The surface covered by this minibinder was a largely helical stretch of a TetR-family transcriptional regulator from Enterobacterales, where aromatic and aliphatic side chains lay among several acidic ones. All structures here were predicted, and each reported effect rested on a computed assessment of the interface, not on a measurement.

Target sequence: MKLKSRQQENSEQTRLALLEAGQYLFVNQCYYDVSIDEISRYARVTKGAFYHHFSNKKALLRECYLLQVKHAVQKLDEVPTYDDKWQELTALFSLCVDHIYQCKNELIPLQEVISVLGWKEWEEIDANILIPRIQHCVDILFAEKTDLCLFTGYCGEFNLWFYYSYCYQSKK

Starting binder, 67 residues: PPPSLREIFRDFLFDVHYDVLYYDGGGGEEARRRREKRLRFKAAILRYLAARNGVDLDDEEAARLLR

The two are predicted to dock like this:
Amino acid sequence: MKLKSRQQENSEQTRLALLEAGQYLFVNQCYYDVSIDEISRYARVTKGAFYHHFSNKKALLRECYLLQVKHAVQKLDEVPTYDDKWQELTALFSLCVDHIYQCKNELIPLQEVISVLGWKEWEEIDANILIPRIQHCVDILFAEKTDLCLFTGYCGEFNLWFYYSYCYQSKK
Amino acid sequence: PPPSLREIFRDFLFDVHYDVLYYDGGGGEEARRRREKRLRFKAAILRYLAARNGVDLDDEEAARLLR
């Protein structure tokens, strides 16, 4: 019983050490210059322990980037909900921009992530983690049928309703 | 055809990361560029909402309505 529990705890600690090593090394060196030997030494584990947790260096990069994105999402959770969803979107984007500028030397460069993982895999990570909060705000704005600010000629009662609602909300 | 929400957010992230890597202006110029990126993103969201309601806004119209 205790050996199985301690073995599981040690394995999780090893995985976390490898992730920390990857986050540090991939931020501070070109991906292709980072070796599995170097990662293993930094994490104070064997190469065999590395391969127990990750099939290759690319697999470690993927998980390091996933943690980087999750950390950014946690900061976005600090943005409160607003009744005005345009204000909420503005706050979310402001925080996102500020995070990237403030943490630029602590983030794995996006260009390397895309060159190693590819566009499809990168988009899947970002879309599945970052977009839901933004999609929620956009869905609410769309459901209100009021968020188009249009300058139109005469086009009937229905289109005027959209125009007035949209202009009013957009100008707040 | 207007881009999807995923494409809008992807383009926004790529643009901000590119700016951070390649532009080293300080102070007011950085703040101006950050405000411009937020405005362009809001304009893209506005165009997305318009398209879903059958209205084809261009970039200039969307930006003007947000000023």

The binder's first helix ran from target Val138 past Trp119 to Tyr101, and its second returned from target Tyr101 past Phe93 and Trp86 to Phe142. Each variant added a binder mutation to the running best, initially this starting design.

The mutation p.Phe41Glu, in helix 2, scored far below the start. Phe41 had rested against target Phe93, and with glutamate the binder could not be placed reliably. The likely cost was burying a charge beside an aromatic ring.

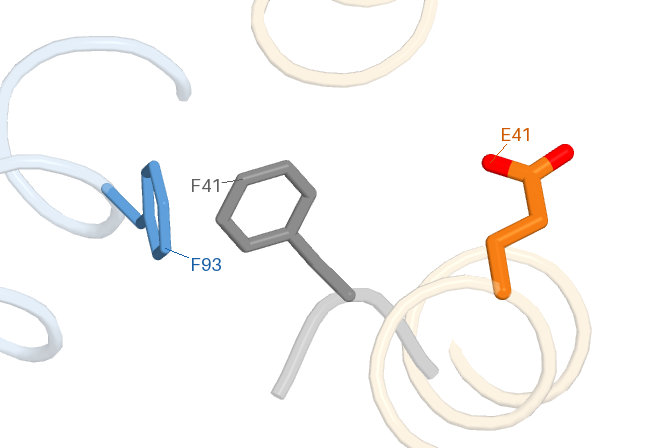
Binder p.Phe41Glu overlaid on the earlier pose near target Phe93, with the old side chain gray, the new one orange and target residues blue. Here and below, any dashes link polar atoms that lie close in one sampled model; the discussion ignores those that don't recur across predictions.

In helix 1, p.Val20Gly was predicted to diminish binding. Valine had fitted against target Ile100, Tyr101 and Lys104, whereas glycine only grazed the last two. Contacts also shifted elsewhere, but lost nonpolar surface and glycine's poor helix propensity were plausible causes.

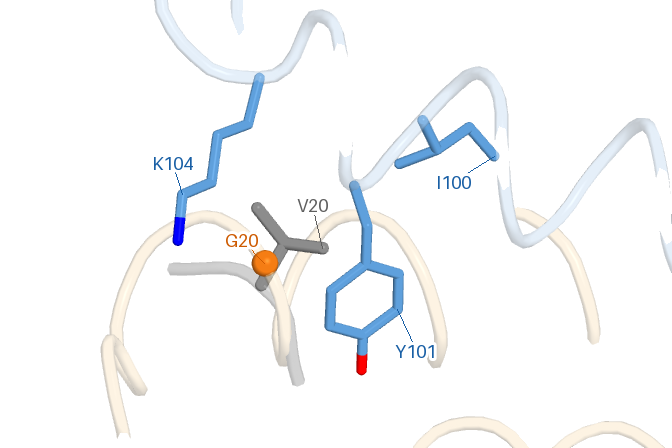
Binder p.Val20Gly with target Ile100, Tyr101 and Lys104.

The variant p.Phe9Leu was predicted to be neutral. Leucine kept this helix 1 position against target Leu130 and Ile131 but no longer reached Phe93 or Ile134, so a smaller hydrophobic group apparently sufficed. Binder Arg10 also lost its salt bridge to target Glu123. Neutral mutations were not carried forward.

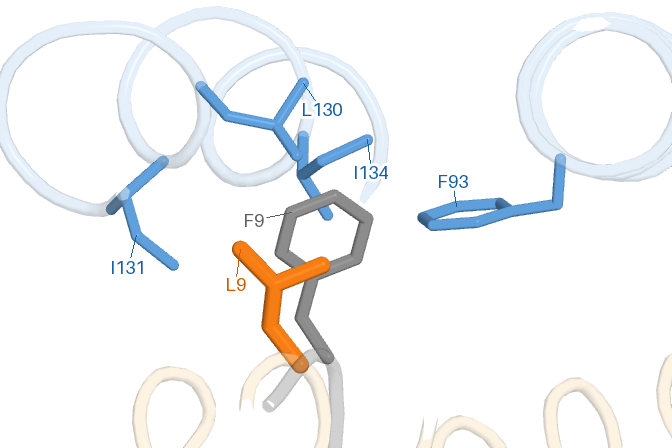
Binder p.Phe9Leu with target Phe93, Leu130, Ile131 and Ile134.

Predicted affinity held steady with p.Leu49Ile in helix 2. The side chain stayed on target Leu141 and exchanged Phe142 for Val138 and Phe162, seemingly an even trade of nonpolar contacts.

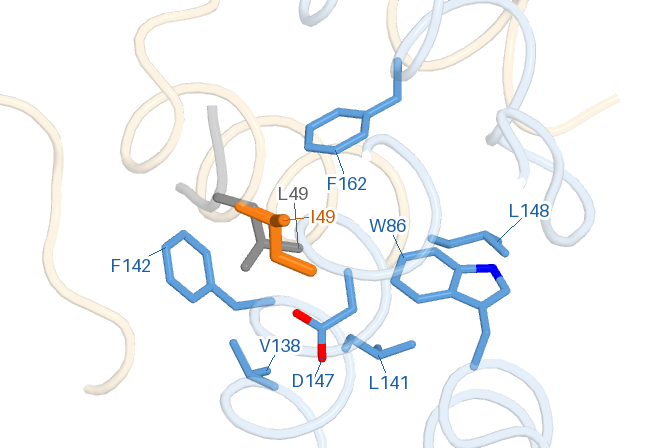
Binder p.Leu49Ile with target Val138, Leu141, Phe142 and Phe162.

One residue along, p.Ala50Tyr scored about level with the running best. Alanine had no consistent partner, while tyrosine reached target Trp161. An added aromatic contact did not necessarily make a better design.

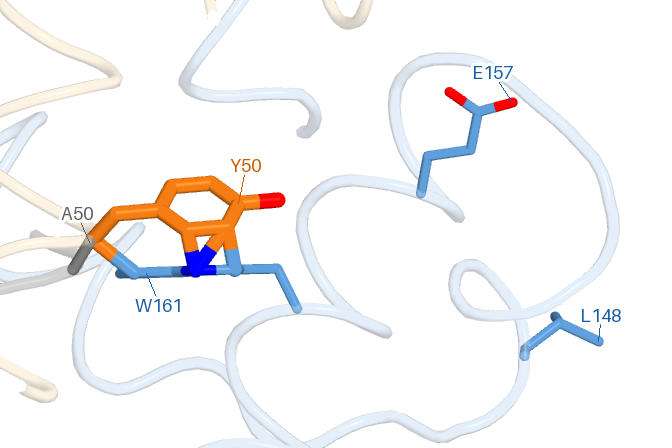
Binder p.Ala50Tyr with target Leu148, Glu157 and Trp161.

The helix 2 mutation p.Ile45Val left predicted binding essentially unchanged. Isoleucine had touched target Trp86 and Val138; valine kept Trp86 and met Leu89 instead. Both are branched and hydrophobic, which probably made one carbon dispensable.

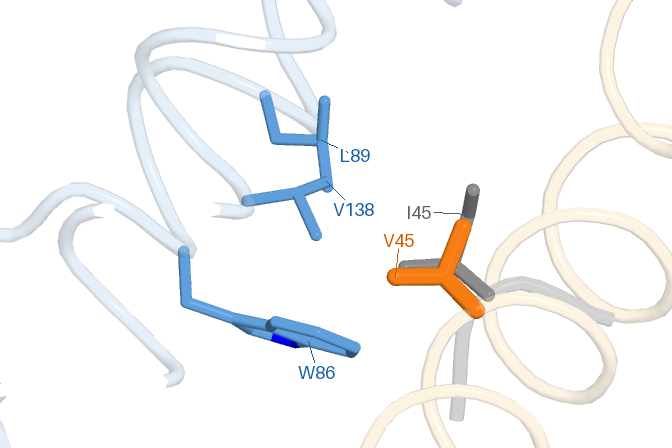
Binder p.Ile45Val with target Trp86, Leu89 and Val138.

At the same position, p.Ile45Trp was predicted to be strongly deleterious. No dependable model of the complex emerged. Since valine had been tolerated, the likely problem was fitting a bulky indole where isoleucine had met target Trp86 and Val138.

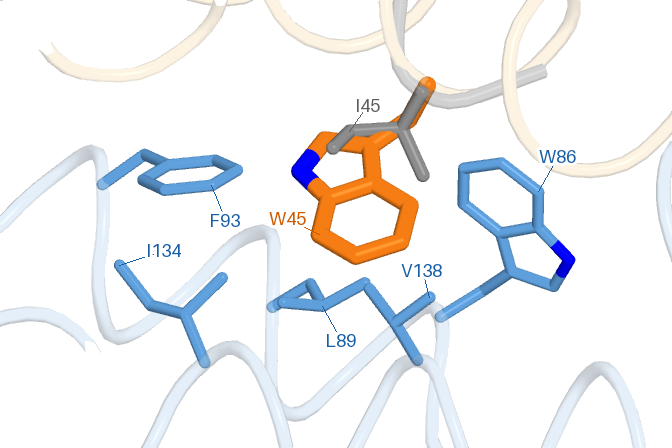
Binder p.Ile45Trp overlaid on the earlier pose near target Trp86, Leu89, Phe93 and Val138.

With p.Phe14His in helix 1, predicted affinity stayed about the same. Histidine gave up target Ile114 but remained against Trp119, suggesting that a smaller, more polar ring could serve here.

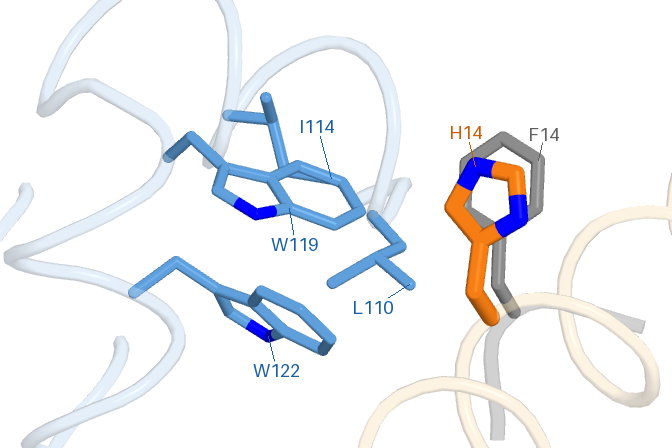
Binder p.Phe14His with target Ile114 and Trp119.

Predicted affinity fell sharply with p.Val16Arg, also in helix 1. Valine had nestled among target Val97, Ile100 and Tyr101, and the variant's placement was uncertain. A long, charged side chain probably suited neither the size nor the chemistry of that patch.

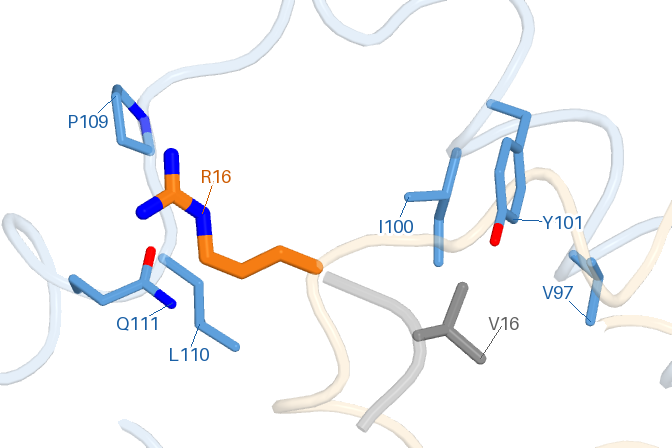
Binder p.Val16Arg overlaid on the earlier pose near target Val97, Ile100 and Tyr101.

The variant p.Phe41Met scored above the start and became the running best. Methionine lay against target Phe93, just as phenylalanine had, while binder Ile45 gained contact with that ring and binder Arg34 settled against its salt-bridge partner, target Asp98. A flexible hydrophobic chain may have let helix 2 sit more snugly.

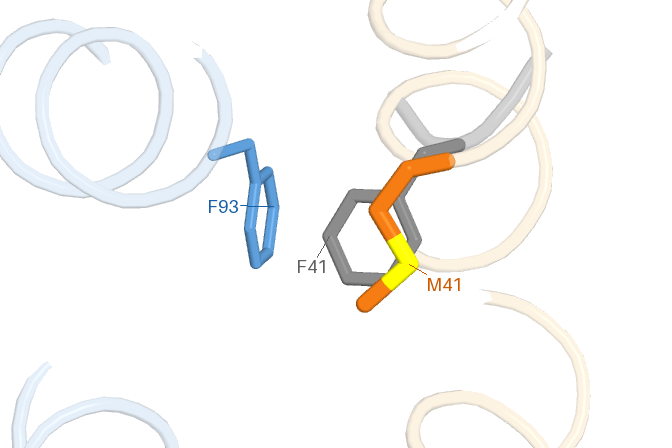
Binder p.Phe41Met with target Phe93.

On this Met41 background, p.Val20Asp was predicted to diminish binding greatly. The binder had no well-defined position once a carboxylate replaced the valine beside target Ile100, Tyr101 and Lys104. Together with the glycine result, this suggested a need for nonpolar bulk despite the nearby lysine.

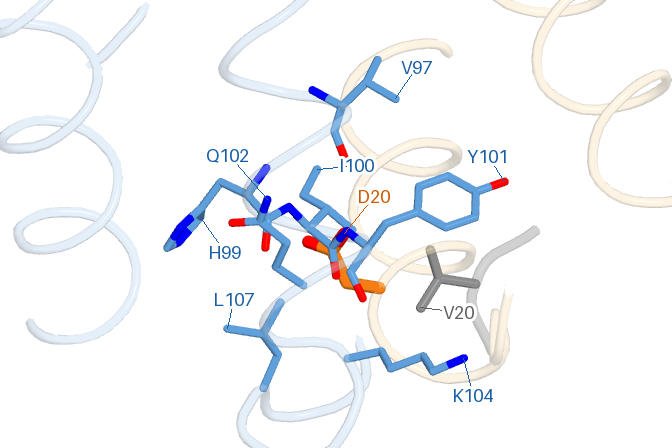
Binder p.Val20Asp overlaid on the earlier pose near target Ile100, Tyr101 and Lys104.

Early in helix 1, p.Arg6Lys was predicted to be neutral. Arginine had only brushed target Glu123, Ala127, Asn128 and Ile131, and lysine made fuller contact with all but Asn128. Binder Arg10 meanwhile lost its salt bridge to target Glu123, perhaps offsetting that gain.

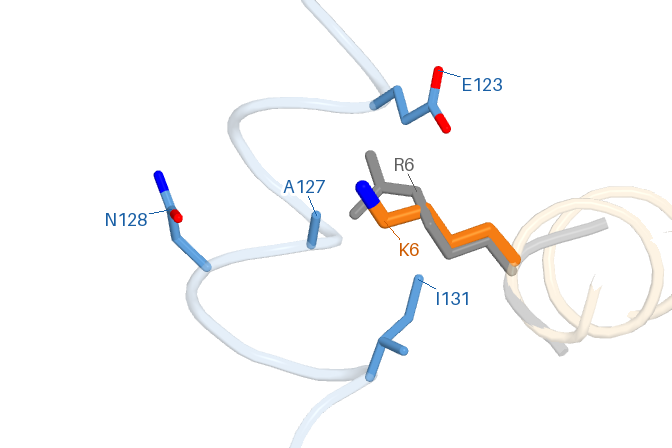
Binder p.Arg6Lys with target Glu123, Ala127, Asn128 and Ile131.

A helical turn away, p.Arg10Glu scored far below the running best. Arginine had lain against target Trp119 and Trp122 and paired with Glu123; glutamate gave no trustworthy arrangement. Neutral variants had also lost this salt bridge, so charge repulsion or lost tryptophan contact was the likelier explanation.

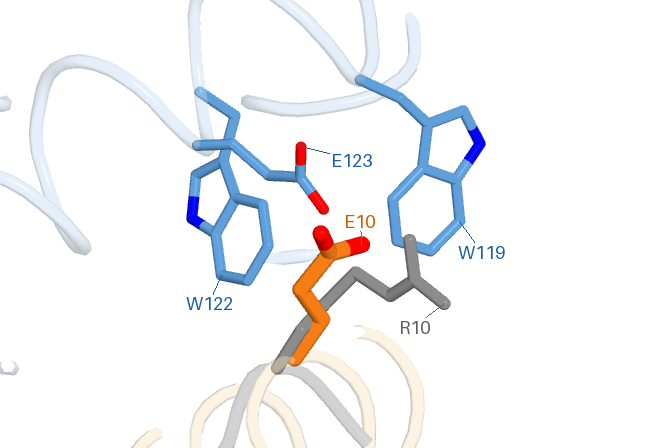
Binder p.Arg10Glu overlaid on the earlier pose near target Trp119, Trp122 and Glu123.

The mutation p.Met41Asn caused a steep fall in predicted affinity. With a short amide replacing the methionine on target Phe93, the complex could not be modelled with confidence. Asparagine is uncharged, so this result and that for glutamate implied that polarity itself was poorly tolerated.

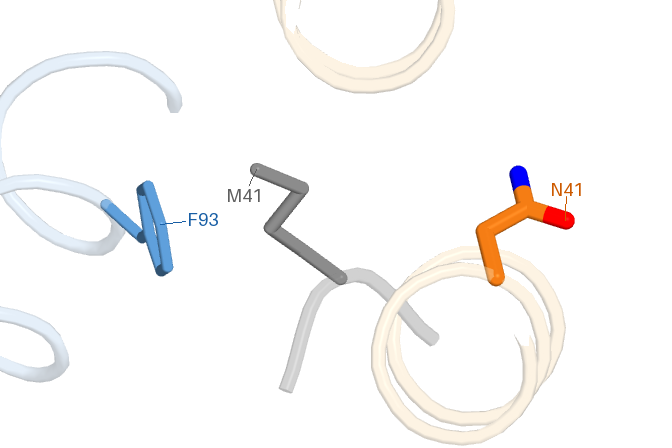
Binder p.Met41Asn overlaid on the earlier pose near target Phe93.

In helix 2, p.Arg38Val was predicted to boost binding greatly, and it joined Met41 in the running best. Arginine had touched and hydrogen-bonded to target Ser94. Valine gave up that bond but kept the contact and added target Phe93 and Val97. Binder Lys42 also reached target Thr90, and binder Leu49 reached target Val138. A compact nonpolar group seemed to match this patch better and may have helped seat the rest of the helix.

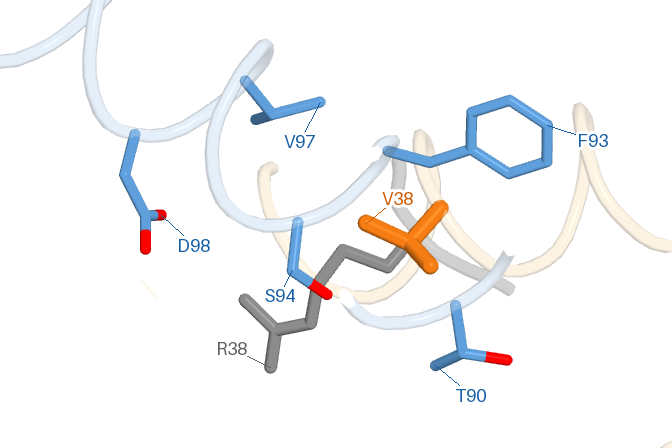
Binder p.Arg38Val with target Thr90, Phe93, Ser94 and Val97.

With Val38 in place, the reversion p.Met41Phe scored below the running best, so methionine stayed. Either side chain touched target Phe93, but with phenylalanine, binder Phe12 lost target Phe93 and Cys96, and binder Leu65 lost target Tyr164, although binder Leu5 gained target Ile134. The rigid ring may have disturbed the surrounding fit.

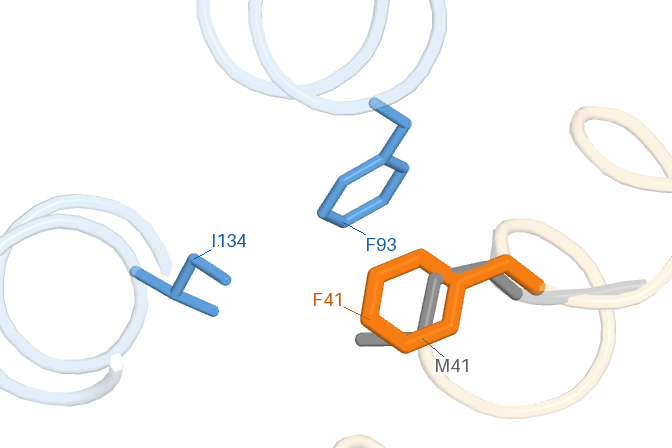
Binder p.Met41Phe with target Phe93 and Ile134.

At the binder's C-terminus, p.Arg67Lys made no appreciable difference to predicted affinity. Neither side chain engaged the target consistently from this loop position, and the charge was preserved.

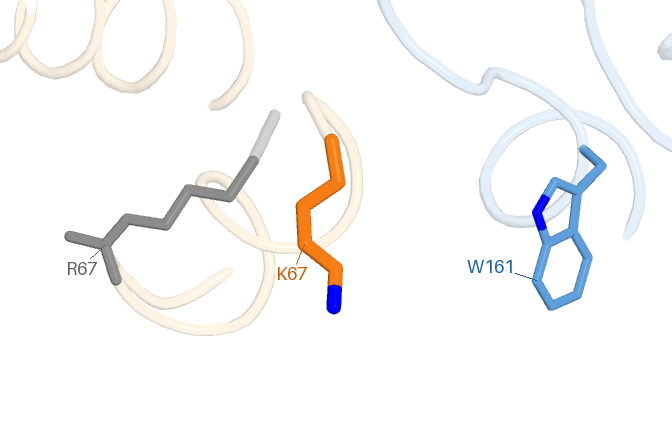
Binder p.Arg67Lys with target Trp161.

The best design overall was p.Arg38Val + p.Phe41Met, which scored far above the start and had a confidently predicted interface.

Final binder: PPPSLREIFRDFLFDVHYDVLYYDGGGGEEARRRREKVLRMKAAILRYLAARNGVDLDDEEAARLLR

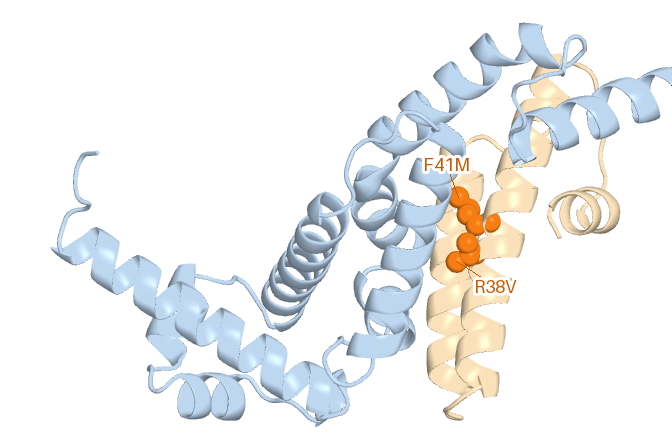
The whole final complex, with the target pale blue, the binder pale orange and the binder's Val38 and Met41 side chains as orange spheres.

Overall, the predictions favored a binder that covered target Phe93, Val97, Ile100 and Tyr101 with nonpolar side chains of modest size: valine at binder positions 16, 20 and 38, and methionine in preference to phenylalanine at 41. They also favored isoleucine or valine at binder position 45, beside target Trp86, and arginine at 10, beside target Trp122 and Glu123. Binder positions 6, 9, 14, 49, 50 and 67 each accepted the one alternative tried, without gain. The changes to avoid in the binder were polar residues at 41, arginine at 16, glycine or aspartate at 20, tryptophan's bulk at 45 and charge reversal at 10.